Biochemist: Our target is the DUF5666 domain-containing protein from an Acidobacteriaceae bacterium, and the binder is an antibody Fv. The site sets an awkward chemical problem: helices carrying several lysines sit beside a loop of small residues, with cysteines and histidines among them. A lysine brings positive charge at the end of a long, greasy chain, while the loop offers little side chain to hold. What should an antibody present to such a mixed surface?

Structural biologist: Let's take it one round at a time, always against the best design so far, the parent sequence. Keep in mind that both the structures and the binding changes are computed by a model, not measured, so whether any of these designs really binds is unknown.

Biochemist: Here are the sequences, with residues numbered sequentially along each chain.
Target: MKKFVFGSLMAVSLCSFAAFADQLTGYVSDAHCGSAHSSPSEANSKCIDKCLKGGSDPVLVSNGKVMKFDADSKDKAAALAGKNVTVDGTVDGDVIKVNTIEEAKESK
Starting Fv, heavy-chain and light-chain: VH: QVQLVQSGAEVKKPGSSVKVSCKASGYTFTDYFINWVRQAPGQGLEWMGEINPLYGSTYYNEKFKAKATITADKSTSTAYMELSSLRSEDTAVYYCARGEMGPPFGLDYWGQGTTVTVSS VL: DIQMTQSPSSLSASVGDRVTITCRASQDVDDYLNWYQQKPGKAPKLLIYYADTLQSGVPSRFSGSGSGTDFTFTISSLQPEDIATYFCQQSDTYPYTFGGGTKVEIK

In silico complex, binder last:
Amino acid sequence: MKKFVFGSLMAVSLCSFAAFADQLTGYVSDAHCGSAHSSPSEANSKCIDKCLKGGSDPVLVSNGKVMKFDADSKDKAAALAGKNVTVDGTVDGDVIKVNTIEEAKESK
Amino acid sequence: QVQLVQSGAEVKKPGSSVKVSCKASGYTFTDYFINWVRQAPGQGLEWMGEINPLYGSTYYNEKFKAKATITADKSTSTAYMELSSLRSEDTAVYYCARGEMGPPFGLDYWGQGTTVTVSS
Amino acid sequence: DIQMTQSPSSLSASVGDRVTITCRASQDVDDYLNWYQQKPGKAPKLLIYYADTLQSGVPSRFSGSGSGTDFTFTISSLQPEDIATYFCQQSDTYPYTFGGGTKVEIK
């Protein structure tokens, strides 16, 4: 579980309302190919695009693990197919609910 | 050497089912797709579907999705295709073929084919 | 589905002749076009992939060209062992689809 920690009472909510989110990094592949594709390339992008058009669901390959996206998150993930991404969201088991997803920054 | 060896010819009655096997050797079975292709007597080639043996994930040609079930057993490096509710028009040679999980997606090695004959 | 139209459906040629087979896709398949040879009673054999690249161990008299929708397969000098049916197949888009085949005979 890559989740926040929530402390004690709301009286300690002295700062503005805080939303706790996990950040994940990984590569957007598809469920048919899975972790056979784990980094950007034209070849990998072609394979993933073909599989998504064929009805495969997008997945995140993160630290060698294949994670799914929930139904509301799939379109956002598919838009970044074949790219390294940073995901802000919540994780329940191996399923990600995306708050935001964007292409990972190249430098550092 | 890469090799795909299929199970032997089958003669079946209408309404029955058949399960064709395709045993792979000479490469890492889970690194490549297995495709199934049919050829009816005197006719051309039809792509039926594809499996990723690592995950069991399949794609079917819509034409065959109600007829065929494609599976793989990675512990024995063997792919299978089961044809259900056989009819005379299912009489054909069925091939398995290896495909790369990336471009150029060619079917580079083929099994010898399995003849399935459906007769009443 | 992408329709692959292959021409001619059959041809007869003499040993040493140049043989040309065409394949037309109903929509753009880039260079994801493969050619297979099937001898009577045998499984298909991949000869050419990615439109123009020879598979390892395939004689250099076989060649392919084209991109997009129009593709050509050529045997520069027909040999007796080239009696076979030849198929094009697109691998750009699921489902993969084959041309109707070209039966090549020696006259």
The first round pairs two heavy-chain mutations, F33Y in CDR-H1 and S57Y in CDR-H2. Would they strengthen how the binder grips the target?

Structural biologist: No, the pair is predicted to weaken the grip by a wide margin, so the parent sequence stays. In the parent, heavy-chain F33 rests against target H32, and heavy-chain S57 touches and hydrogen-bonds the same histidine, partly through its backbone. With both tyrosines in place, the model gives no dependable placement for either. Added bulk at S57 may crowd H32, but the two changes came together, so neither can be blamed alone.

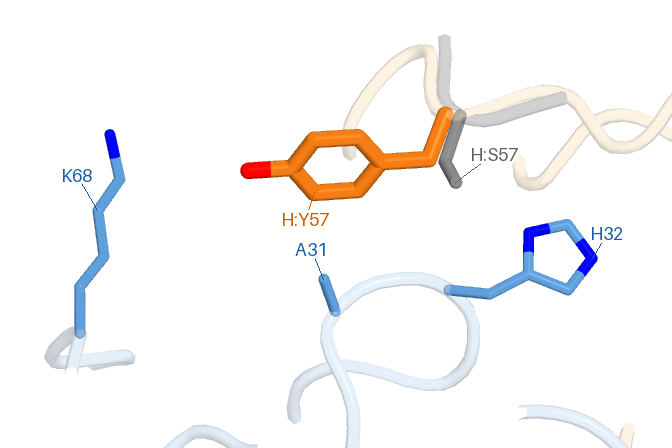
Heavy-chain S57Y, with the old side chain in gray, the new one in orange and target residues A31, H32 and K68 in blue. Here and below, any dashes link polar atoms that lie close in one sampled model; the description keeps to bonds found in a majority of the models.

Biochemist: The next round has three heavy-chain mutations: S57T and Y59R in CDR-H2, and F105L in CDR-H3. I need a short answer for my report: what is the expected effect on binding?

Structural biologist: Expected to diminish binding, plainly though not drastically; the parent sequence is kept. Before the change, S57 holds H32, heavy-chain Y59 lies on target G54, and heavy-chain F105 covers target K46, C47 and K50. None of the three replacements is placed reliably. One plausible factor is that Y59R adds positive charge to a site already rich in lysine, but the round can't separate the three effects.

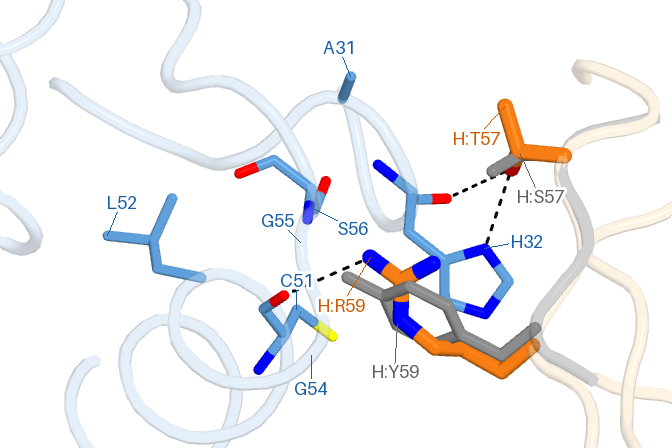
Heavy-chain Y59R and S57T, shown with target residues A31, H32, C51, L52, G54, G55 and S56.

Biochemist: Now a single light-chain mutation, Y96D in CDR-L3. What's the binding outcome?

Structural biologist: A predicted improvement, and a plain one, so Y96D is carried forward. Light-chain Y96 touches and hydrogen-bonds target K50. The aspartate forms a salt bridge with that lysine instead, and the backbone of light-chain S91 gains a hydrogen bond to it. The likely reason is charge: an acid answers a lysine more directly than a neutral phenol does.

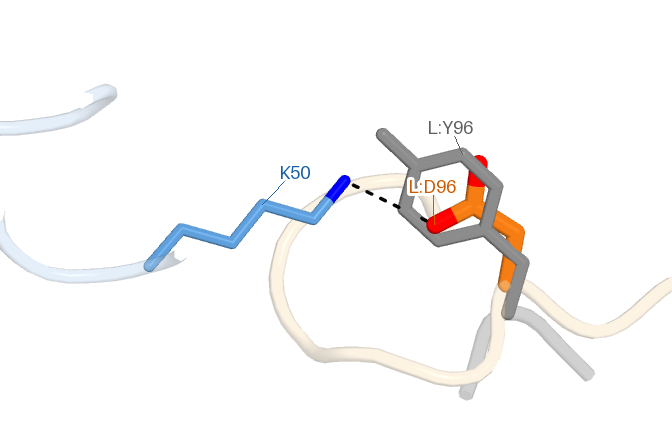
Light-chain Y96D beside target residue K50.

Biochemist: Staying in CDR-L3, there is light-chain Y94F, which removes only a hydroxyl. Could you tell me how binding shifts, if at all?

Structural biologist: It isn't predicted to shift noticeably, and the parent sequence keeps its tyrosine. Light-chain Y94 lies against target K50 and C51, and phenylalanine covers the same two residues. That suggests the ring matters here more than the hydroxyl.

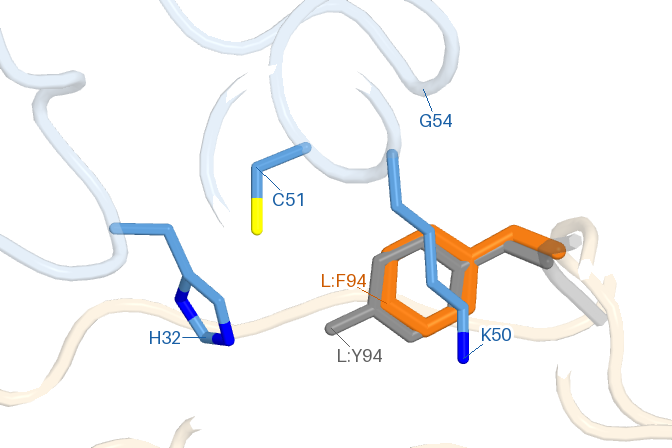
Light-chain Y94F, with target residues H32, K50, C51 and G54.

Biochemist: Compare the heavy-chain Y55E variant, in CDR-H2, with the parent sequence: which is expected to bind more tightly?

Structural biologist: The Y55E variant, by a plain margin in the predictions, so it becomes part of the parent sequence. The direct contacts don't explain why. Tyrosine and glutamate both touch target G34 and hydrogen-bond S35, at its side chain and its backbone. The one listed gain is nearby, where the side chain of heavy-chain N52 adds a hydrogen bond to the backbone of target C33. That may contribute.

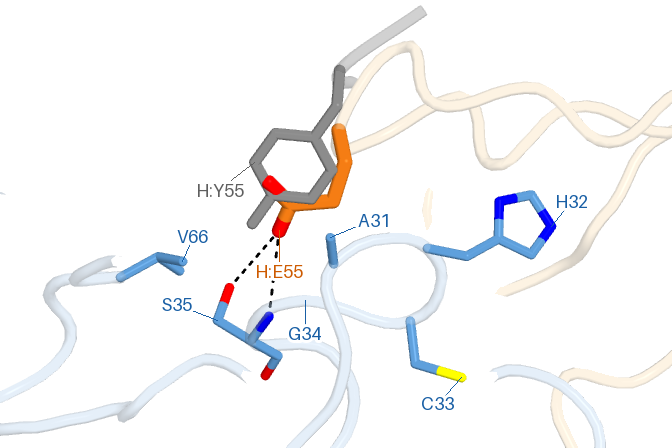
Heavy-chain Y55E, with target residues A31, H32, C33, G34, S35 and V66.

Biochemist: That same position changes again, to heavy-chain E55R, together with light-chain T93F and Y94D in CDR-L3. Would this trio strengthen the grip?

Structural biologist: No, it is predicted to weaken it severely, and all three are dropped. The parent has E55 on G34 and S35, light-chain T93 only grazing K50, and Y94 covering K50 and C51. The model finds no trustworthy position for any of the new side chains. E55R swaps a negative charge for a positive one, and Y94D gives up an aromatic ring; either could hurt, but the round doesn't say how much each does.

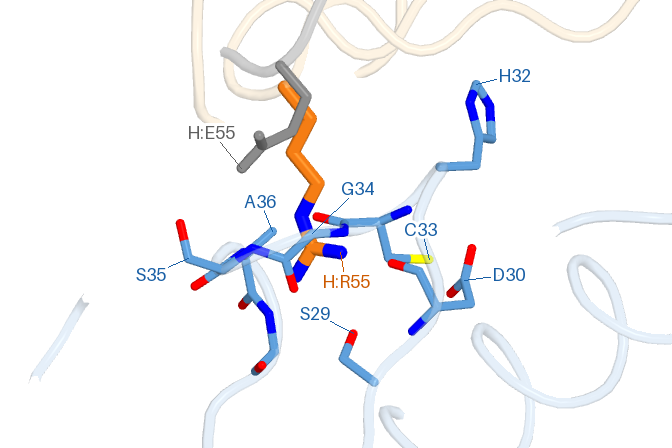
Heavy-chain E55R laid onto the earlier design's pose, with target residues S29, D30, H32, C33, G34, S35, A36 and H37.

Biochemist: Next come heavy-chain F33P in CDR-H1 and light-chain Y94V in CDR-L3. In brief, what is the expected effect on binding?

Structural biologist: Expected to diminish it strongly, so the parent sequence stands. Heavy-chain F33 touches H32 and C47 on the target, whereas proline makes no lasting contact. Light-chain V94 still reaches K50 but loses C51. Heavy-chain E50, S57 and Y59 all pick up extra contacts with H32, yet these evidently don't compensate. Both replacements are smaller and lack an aromatic ring, so lost surface coverage is a fair inference for the pair.

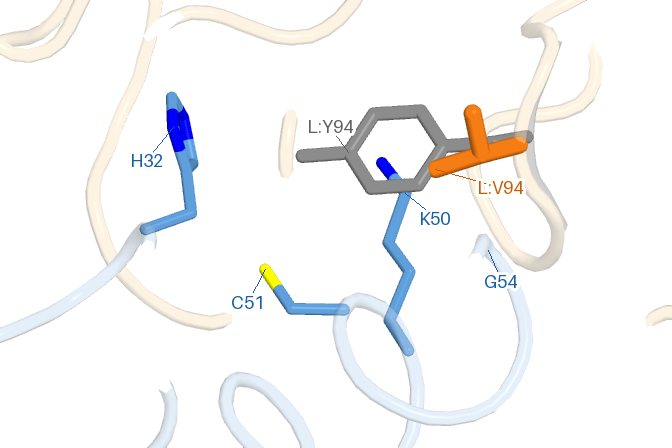
Light-chain Y94V, with target residues H32, K50, C51 and G54.

Biochemist: What's the binding outcome of heavy-chain G102R, in CDR-H3?

Structural biologist: A predicted reduction, of moderate size; the glycine stays. This one is instructive because the contacts point the other way. G102 makes only marginal contact with target A43 and C47, while the arginine lies on H37 and A43 and hydrogen-bonds N44. More contacts, then, but a poorer prediction. The contacts don't explain it, though a large, positively charged side chain near lysines may carry a cost.

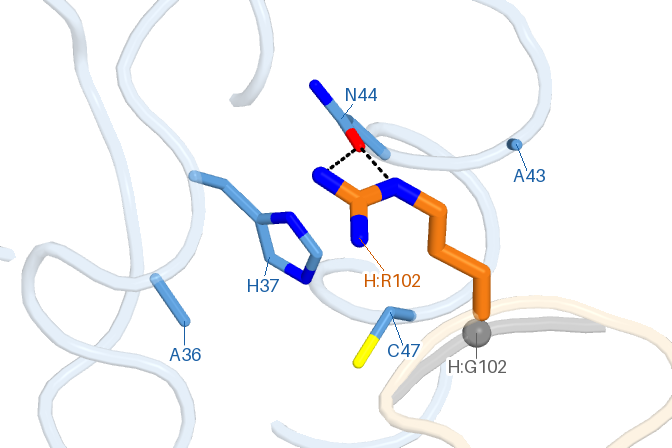
Heavy-chain G102R, with target residues A36, H37, A43, N44 and C47.

Biochemist: Two heavy-chain mutations in CDR-H2 now: N52A and E55R. How does binding shift, if at all?

Structural biologist: It is predicted to shift downward, plainly, and neither mutation is kept. The N52 side chain hydrogen-bonds the backbone of H32 and C33; alanine can't, and merely touches H32. R55 leaves G34 and S35 for target V66. Heavy-chain F33 gains contact with C33, but the backbone of heavy-chain M101 loses its hydrogen bond to H37. Lost polar contacts along the loop probably matter, though the two mutations can't be told apart.

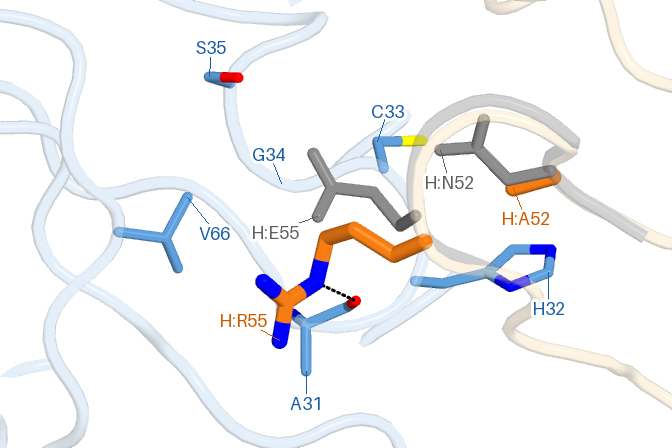
Heavy-chain E55R and N52A, with target residues A31, H32, C33, G34, S35 and V66.

Biochemist: Compare light-chain D92N, in CDR-L3, with the parent sequence. Which should hold the target more tightly?

Structural biologist: Neither; the predictions make them look equivalent, and the parent sequence keeps D92. The aspartate forms a salt bridge with target K46, and the asparagine replaces it with a hydrogen bond to the same lysine. Apparently a neutral polar partner is enough at this spot.

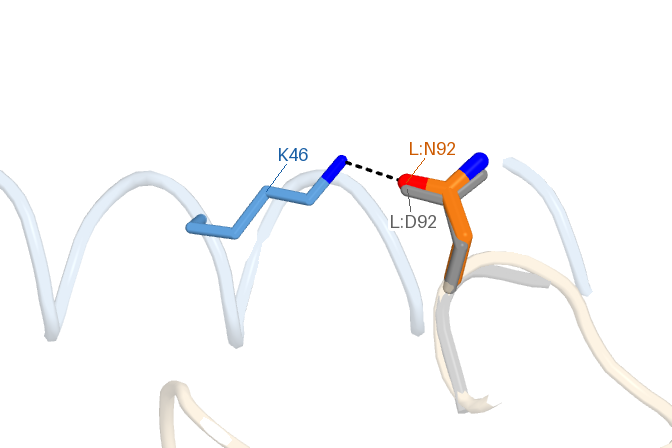
Light-chain D92N beside target residue K46.

Biochemist: Back to light-chain position 94, this time Y94H on its own. Would histidine strengthen the grip?

Structural biologist: No, the model expects a much weaker one, and the tyrosine remains. Histidine keeps K50 but loses C51, just as valine did, and the new contact between heavy-chain Y59 and H32 doesn't make up for it. Histidine is aromatic too, so aromaticity alone isn't sufficient. The larger, less polar ring shared by tyrosine and phenylalanine seems to be what suits this spot.

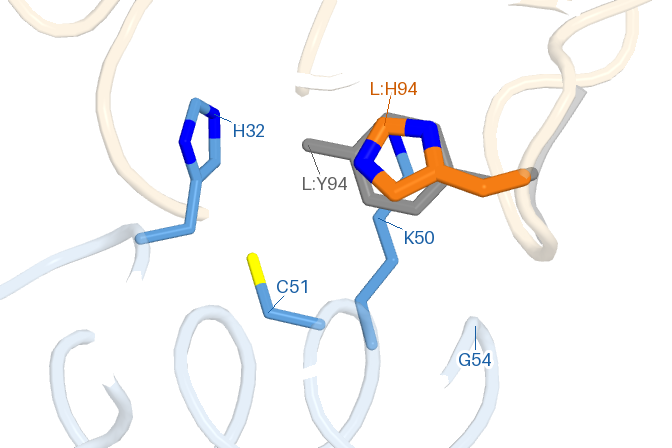
Light-chain Y94H, with target residues H32, K50, C51 and G54.

Biochemist: The next pair is in the heavy-chain: Y59F in CDR-H2 and G106S in CDR-H3. What is the expected effect, in short?

Structural biologist: Expected to enhance binding, by a plain margin, and both are carried forward. Y59 touches G54 and hydrogen-bonds its backbone. F59 gives up that hydrogen bond but spreads over H32, C51, G54 and S56. Position 106 has no lasting target contact before or after. The contacts therefore point towards the greasier ring at 59, but the two were never tested separately.

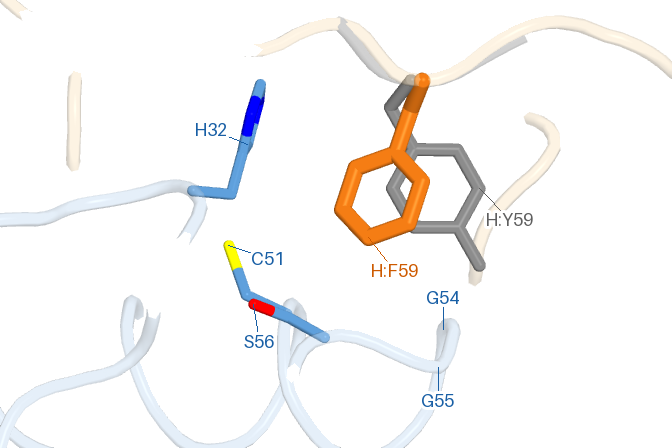
Heavy-chain Y59F, with target residues H32, C51, G54, G55 and S56.

Biochemist: Three small changes follow: heavy-chain I51L in CDR-H2, heavy-chain G102A in CDR-H3 and light-chain S91A in CDR-L3. What's the binding outcome?

Structural biologist: A predicted improvement, again a plain one, and all three join the parent sequence. The contacts don't clearly say why. L51 grazes H32 as isoleucine did, and A102 makes slight contact with A43. A91 keeps the hydrogen bond to K50, which comes from its backbone and so doesn't need the serine side chain. Elsewhere M101 gains A36, while S57 loses its backbone hydrogen bond to H32 and F105 loses K46. No single mutation can take the credit.

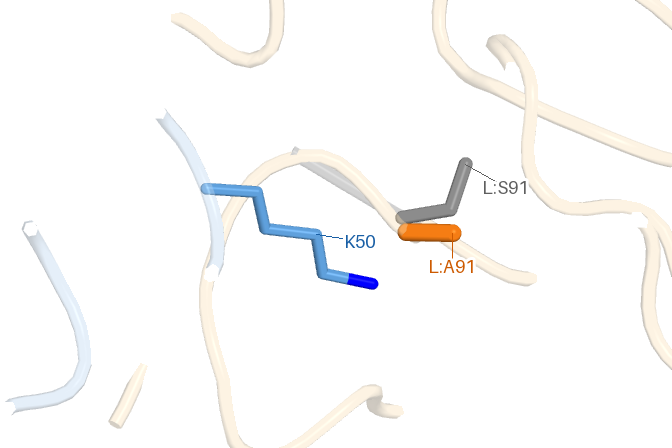
Light-chain S91A beside target residue K50.

Biochemist: And heavy-chain L54P, in CDR-H2: how does binding shift?

Structural biologist: Downward, plainly, according to the model, so L54 stays. The leucine sits against target A36, and proline makes no lasting contact with the target. Losing that small nonpolar contact is the likely reason.

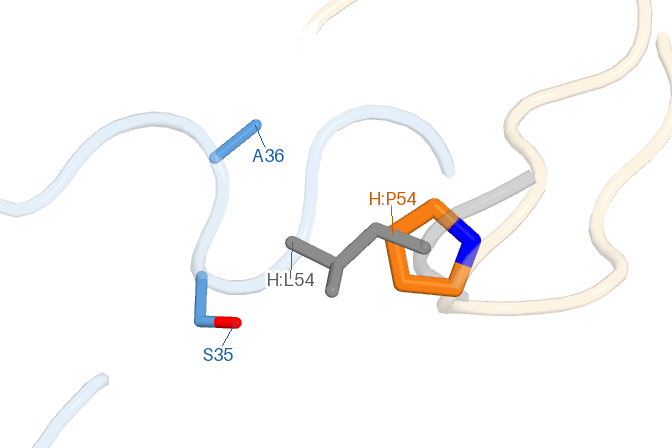
Heavy-chain L54P, with target residues S35 and A36.

Biochemist: Now compare a triple variant with the parent sequence: heavy-chain F105L in CDR-H3, light-chain Y32S in CDR-L1 and light-chain D96G in CDR-L3. Which is predicted to bind more tightly?

Structural biologist: The parent sequence, by a large margin, so none of the three is kept. D96 loses its salt bridge with K50 on becoming glycine, L105 holds C47 but no longer K50, and S32 gives up a marginal contact with K46. Light-chain D30 and D31 form new salt bridges with K46, yet contacts from heavy-chain F33, L54 and E55 are lost. Weaker engagement of K50 is a reasonable inference, shared among the changes.

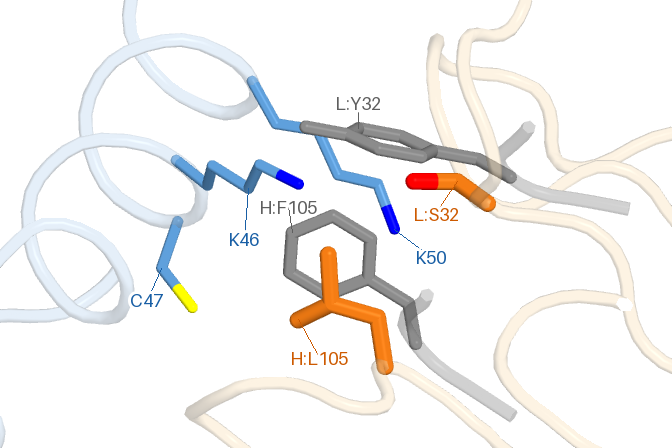
Heavy-chain F105L and light-chain Y32S, with target residues K46, C47 and K50.

Biochemist: Which design stands as the overall best, then?

Structural biologist: The parent sequence as it stood after the I51L, G102A and S91A round. Relative to the start it carries heavy-chain I51L, Y55E, Y59F, G102A and G106S, plus light-chain S91A and Y96D, and it is predicted to bind far better.
Final Fv, heavy-chain and light-chain: VH: QVQLVQSGAEVKKPGSSVKVSCKASGYTFTDYFINWVRQAPGQGLEWMGELNPLEGSTFYNEKFKAKATITADKSTSTAYMELSSLRSEDTAVYYCARGEMAPPFSLDYWGQGTTVTVSS VL: DIQMTQSPSSLSASVGDRVTITCRASQDVDDYLNWYQQKPGKAPKLLIYYADTLQSGVPSRFSGSGSGTDFTFTISSLQPEDIATYFCQQADTYPDTFGGGTKVEIK

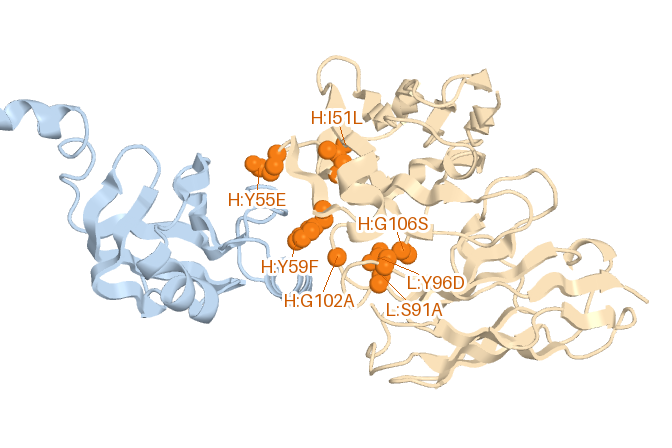
The whole final complex, with the target in pale blue, the binder in pale orange and the side chains that differ from the start as orange spheres.

Biochemist: So what does this target want from a binder?

Structural biologist: On the lysine side, the predictions favor acids and broad rings. Light-chain position 96 wants an acid for K50: aspartate beats tyrosine, and glycine appears only in a much weaker trio. Light-chain D92 is more forgiving, since asparagine does as well; in the final model it pairs with K53, as does T93. Light-chain 94 wants tyrosine or phenylalanine over K50 and C51, and histidine alone is costly there. Heavy-chain F105 belongs on C47 and K50, though leucine was tried only in company.

Biochemist: And on the loop side?

Structural biologist: Small and polar groups matter there, alongside some greasy ones. Heavy-chain E50, N52 and S57 all hydrogen-bond around H32, and the larger replacements at S57 appear only in losing combinations. E55 serves G34 and S35, and arginine there does poorly in both combinations that include it. F33 touches H32 and C47, L54 covers A36, and F59 spreads across H32, C51, G54 and S56.

Biochemist: What should a designer avoid?

Structural biologist: The predictions speak against adding arginine near these lysines: G102R fails alone, and Y59R and E55R fail in company. They also disfavor proline at heavy-chain 54, and shrinking the ring at light-chain 94. And don't simply count contacts, because G102R gains several and is still predicted to bind less well.